Mutating a nanobody against a Burkholderia pseudomallei fimbrial protein

The target is a fimbrial protein from Burkholderia pseudomallei, possibly a single domain of it: GATAFDISVSCDEYAGNVVTSFEHGPTANENGNLDVEDPNDGQSATGVQIQLVNGDVSPIKVGDLSTMKTVPVEASTPTPIPFFARYYATGKSGAGKVRTHVTFVIQML

The starting binder is a nanobody of 115 residues: QVQLVESGGGLVQAGGSLRLSCAASGFTVSEAYMAWYRQAPGKEREWVAAIFPLIDETKYADSVKGRFTISRDNAKNTVYLQMNSLKPEDTAVYYCYVLLKDNYWGQGTQVTVSA

Numbering runs sequentially along each chain, not by an antibody scheme. All structures and binding outcomes here are computational predictions, and none has been measured.

The site spans the target's strand residues A4, D6, P72, P80, P82 and F84, and loop residues including G55 to V57, K69, T70 and E74 to T77. The binder meets it with its three variable loops, CDR1 to CDR3, and with its framework. Each design is made from, and compared with, the best so far, called the incumbent.

Once P to V at position 53 is made, the binder is predicted to grip more loosely than the incumbent. This CDR2 proline rests on the target's V57 and F84. The valine design cannot be placed with confidence, so its contacts are unknown.

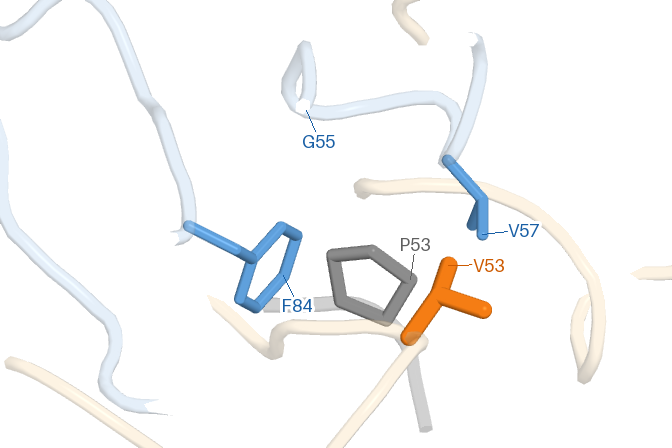
P to V at 53 near the target's V57 and F84, with the old side chain gray, the new one orange and target residues blue. Throughout, dashed lines are the polar contacts of just the one model drawn; the description keeps to bonds found in a majority of the models.

With Y to W at position 33 and Y to L at position 97, the predicted hold is weaker. Y33, in CDR1, lies against the target's G55 and P82, and Y97, in CDR3, against P72. Aromatic rings stack well on proline, and leucine gives that up, but no reliable pose emerges and either mutation could be responsible.

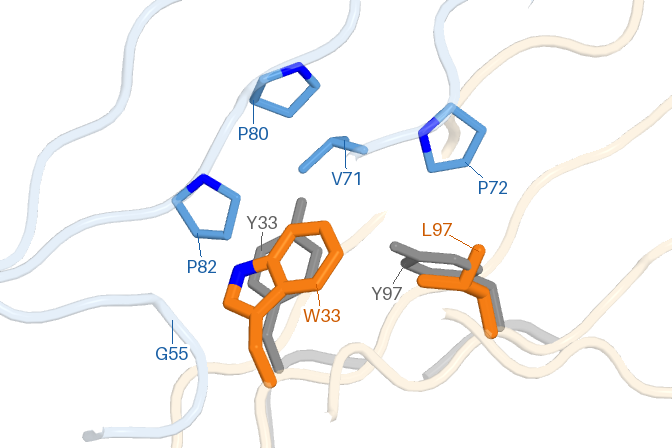
Y to W at 33 and Y to L at 97, with the target's G55, P72, P80 and P82.

The mutation F to L at position 52 is predicted to destabilize binding. In CDR2, F52 covers the target's A4, P82 and F84. The variant's placement is uncertain, but leucine, though still hydrophobic, may be too small to cover this patch.

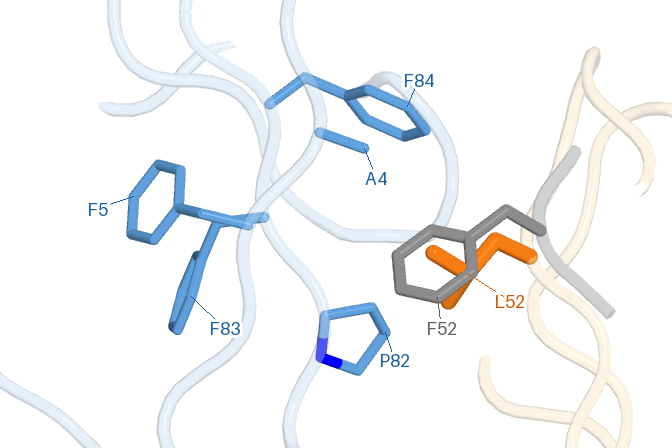
F to L at 52, with the target's A4, P82 and F84.

Where P to L at position 53 and L to I at position 100 are made, predicted affinity slips. The proline on the target's V57 and F84 is again replaced, while L100, in CDR3, only grazes D56 and K69. With no dependable pose, the contacts offer no explanation.

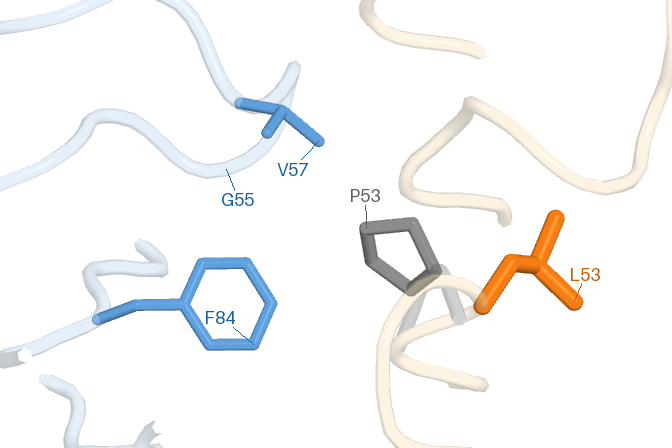
P to L at 53, with the target's G55, V57 and F84.

When L to D at position 99 is applied, binding is expected to weaken. L99, in CDR3, sits on the target's G55 and P82. The new pose is unresolved, but a carboxylate would plausibly pay to shed its water against this nonpolar surface, and the target's D56 nearby could repel it.

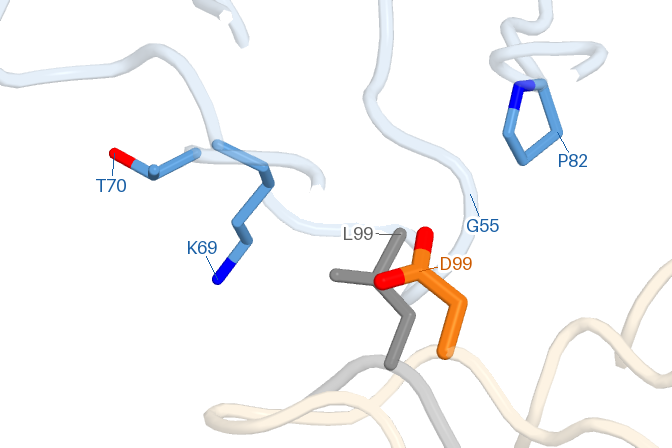
L to D at 99, with the target's G55, K69 and P82.

Once L to M at position 99 and N to A at position 103 are made, the modelled grip loosens. Methionine stays hydrophobic but is more flexible than leucine. N103, in CDR3, touches the target's P72 and hydrogen-bonds to the backbone of T70, a bond that alanine's side chain cannot make. The model settles on no clear pose, and the two effects cannot be separated.

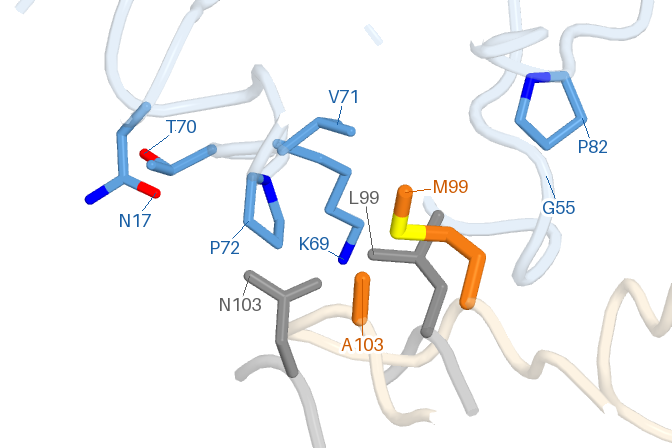
L to M at 99 and N to A at 103, with the target's G55, T70, P72 and P82.

With Y to W at position 33 and I to V at position 55, the predicted hold is stronger, and this design becomes the incumbent. W33 keeps the target's G55 and P82 and also reaches P80. In CDR2, I55 leaned on F84, whereas V55 only brushes A2, A4 and F84. A wider ring across the prolines is a plausible source of the gain, though it is not tested alone. Its presence here suggests that the earlier loss with W33 involved the leucine at 97.

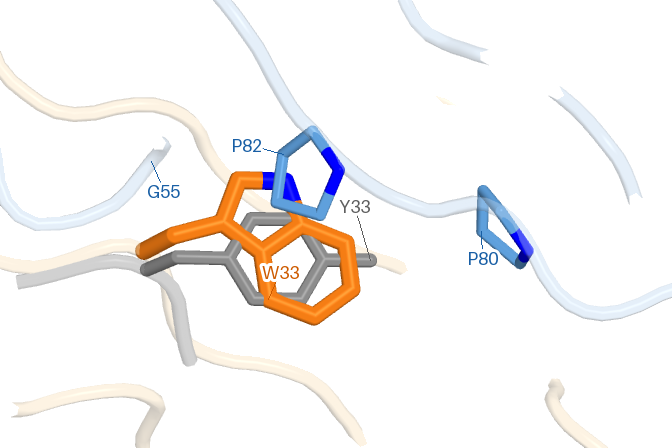
Y to W at 33, with the target's G55, P80 and P82.

The pair L to D at position 99 and K to R at position 101 is predicted to be strongly destabilizing, and it yields no trustworthy pose. Aspartate again replaces the leucine on the target's G55 and P82, while K101, in CDR3, was only skimming D56 and K69. The earlier result with aspartate alone makes it the likelier cause.

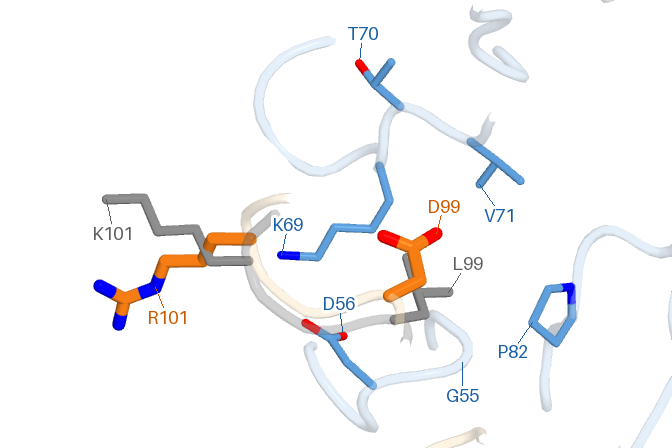
L to D at 99 and K to R at 101, overlaid on the earlier pose, with the target's G55, D56, K69 and P82.

Where L to I at position 54 is made, computed affinity falls. L54, in CDR2, packs against the target's V57, which isoleucine hardly reaches. The binder's N103 also loses its hydrogen bond to T70, so moving a single branch point may shift the fit more widely.

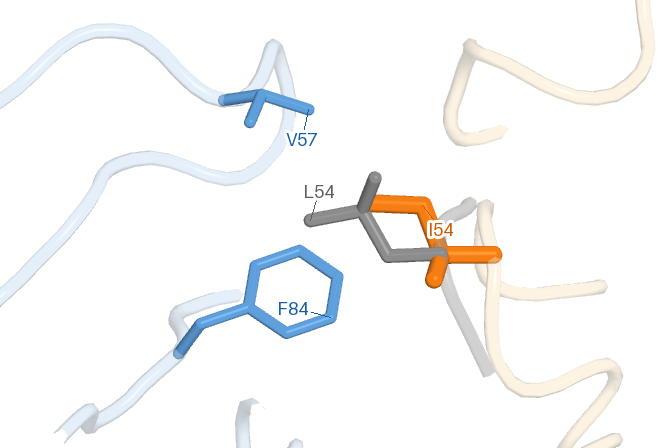
L to I at 54, with the target's V57 and F84.

When L to W at position 54 and K to G at position 101 are applied, binding should strengthen, and both mutations are carried forward. W54 spreads from the target's V57 onto its A2, V53 and F84, a hydrophobic surface suited to a large ring. Where lysine made only glancing contact, G101 hydrogen-bonds through its backbone to the target's D56, perhaps because glycine lets the loop bend closer. Either mutation could supply the gain.

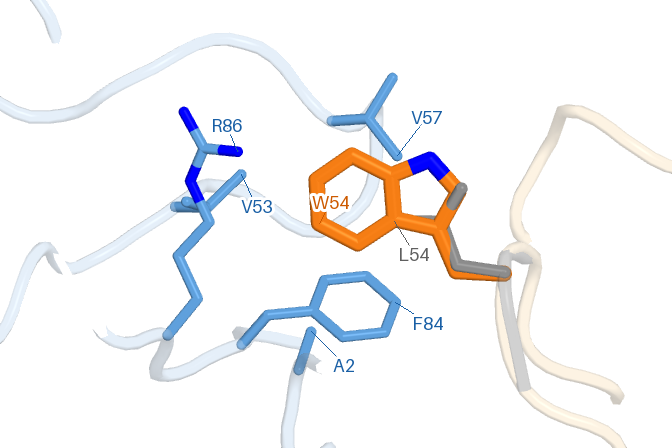
L to W at 54, with the target's A2, V53, V57 and F84.

Once F to W at position 52 is made, the binder is predicted to grip more tightly, giving a new incumbent. W52 retains the target's A4, P82 and F84, adds D6, and hydrogen-bonds to the backbone of F83, something its ring NH allows and phenylalanine cannot offer. The binder's E57 and K59 also gain packing on A4 and D6, respectively. This mutation stands alone, so the credit is its own.

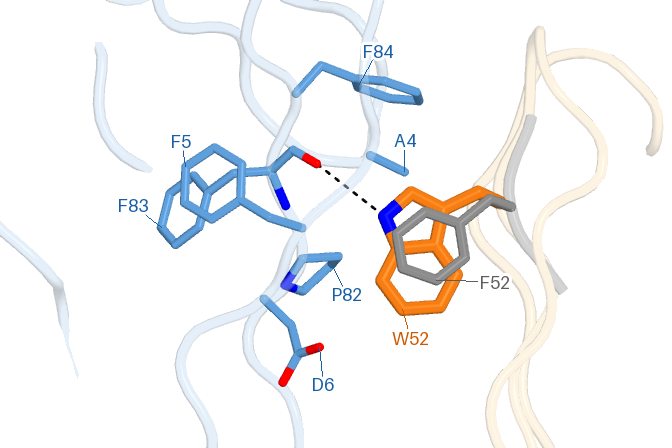
F to W at 52, with the target's A4, D6, P82, F83 and F84.

With P to V at position 53 and L to S at position 100, the modelled hold is stronger, and both mutations join the incumbent. The binder's V53 has no lasting target contact, and S100, like the leucine before it, just grazes D56. The changes lie elsewhere: the binder's E31 meets V57, its V55 settles on F84, and its L99 trades P82 for D56. The loops may be readjusting. Valine at 53 fared worse alone in the starting design, so its effect may depend on its neighbors, or serine may account for the gain.

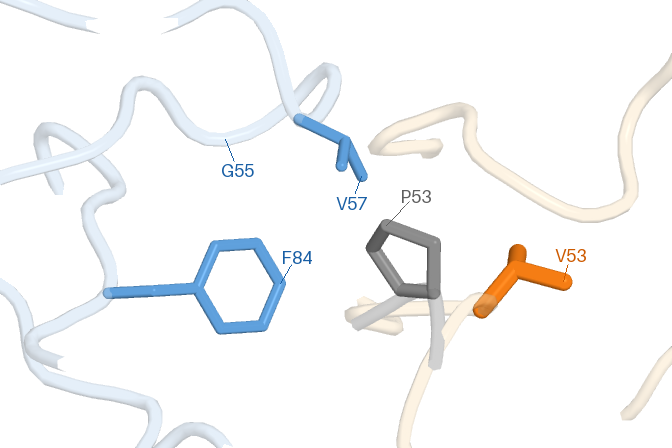
P to V at 53, with the target's G55, V57 and F84.

The pair Y to A at position 97 and G to Q at position 101 is predicted to destabilize binding severely. Alanine removes the ring on the target's P72. Glutamine may restrict the backbone of position 101, which by now bonds to both D56 and K69. No convincing pose remains to tell these causes apart.

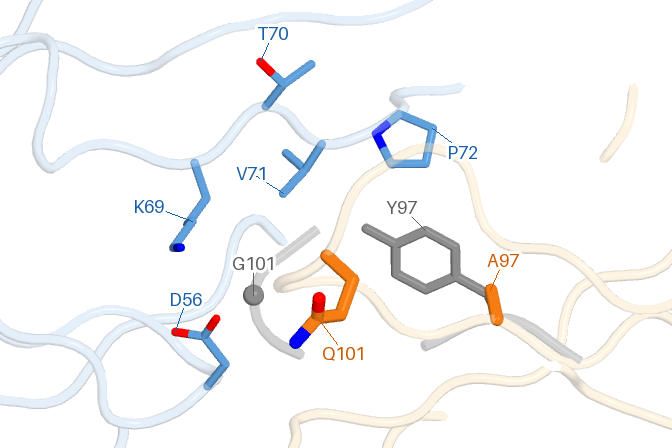
Y to A at 97 and G to Q at 101, overlaid on the earlier pose, with the target's D56, K69 and P72.

Where W to I at position 52 and G to K at position 101 are made, predicted affinity drops sharply and the pose becomes uncertain. Isoleucine lacks both the broad ring and the donor for the target's F83 backbone, while restoring lysine may disturb the bonds to D56 and K69. Both could contribute.

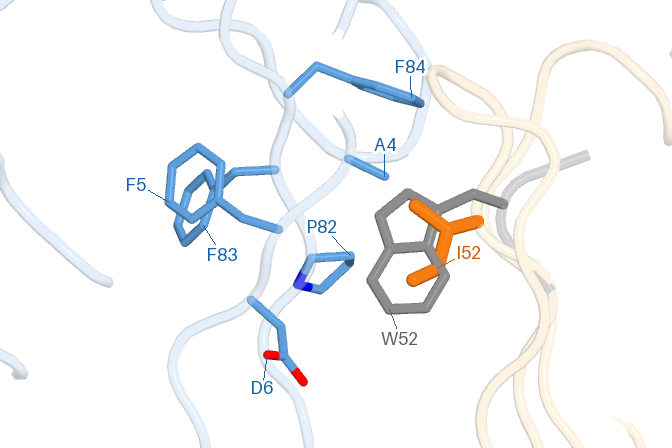
W to I at 52, overlaid on the earlier pose, with the target's A4, P82, F83 and F84.

When L to V at position 99 and N to T at position 103 are applied, binding is expected to weaken greatly. L99 now lies against the target's G55, D56 and K69, and N103 bonds to T70. Both replacements are shorter and branch near the backbone, so they may fall short of these partners, but there is no firm pose to confirm it.

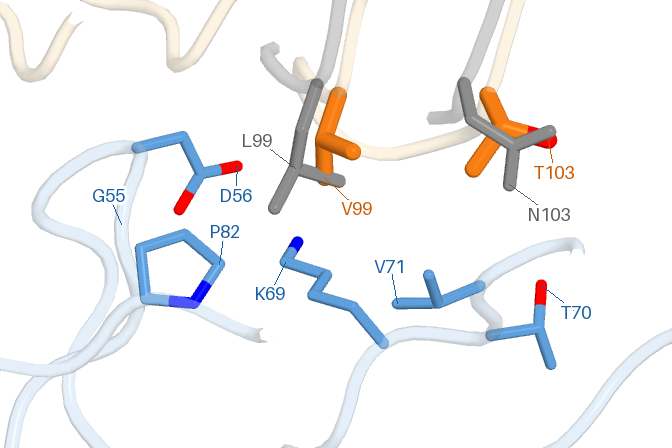
L to V at 99 and N to T at 103, with the target's G55, D56, K69 and T70.

Once Y to R at position 97 is made, the predicted grip is far looser, with no credible pose. A flexible, charged side chain replaces the ring on the target's P72. Together with the leucine and alanine designs, this suggests that P72 favors an aromatic partner.

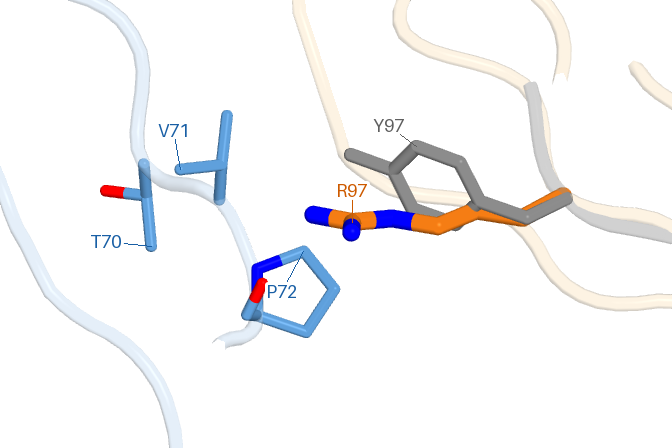
Y to R at 97, overlaid on the earlier pose, with the target's T70, V71 and P72.

The best design overall carries W33, W52, V53, W54, V55, S100 and G101. It has a confidently modelled interface and is predicted to bind far better than the starting nanobody: QVQLVESGGGLVQAGGSLRLSCAASGFTVSEAWMAWYRQAPGKEREWVAAIWVWVDETKYADSVKGRFTISRDNAKNTVYLQMNSLKPEDTAVYYCYVLSGDNYWGQGTQVTVSA

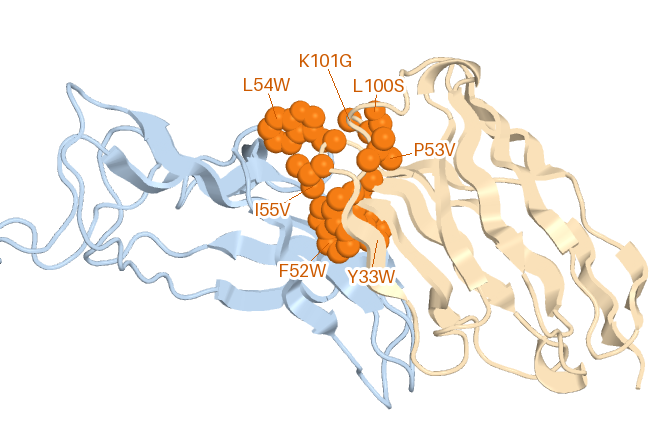
The final complex, with the target pale blue, the binder pale orange and the side chains that differ from the start as orange spheres.

For this target, the predictions favor broad aromatic side chains over its exposed prolines and hydrophobic patches. On the binder, that means tryptophan at 33 for P80 and P82, at 54 for V57 and F84, and at 52 for A4, P82, F84 and the F83 backbone, with tyrosine at 97 for P72. Of the tryptophans, only W52 is supported by a mutation made alone.

Along the target's loops, they favor leucine at binder position 99, glycine at 101 for backbone bonds to D56 and K69, and asparagine at 103 for the T70 backbone. The final model also has salt bridges from the binder's K59 to D6 and R45 to E74, and packing of its W47 on P80 and W105 on P72, though no mutation tests these. The predictions argue against charge at 97 or 99, smaller aliphatic residues at 52 or 97, and isoleucine at 54, while the choice at 53 appears to depend on the residues around it.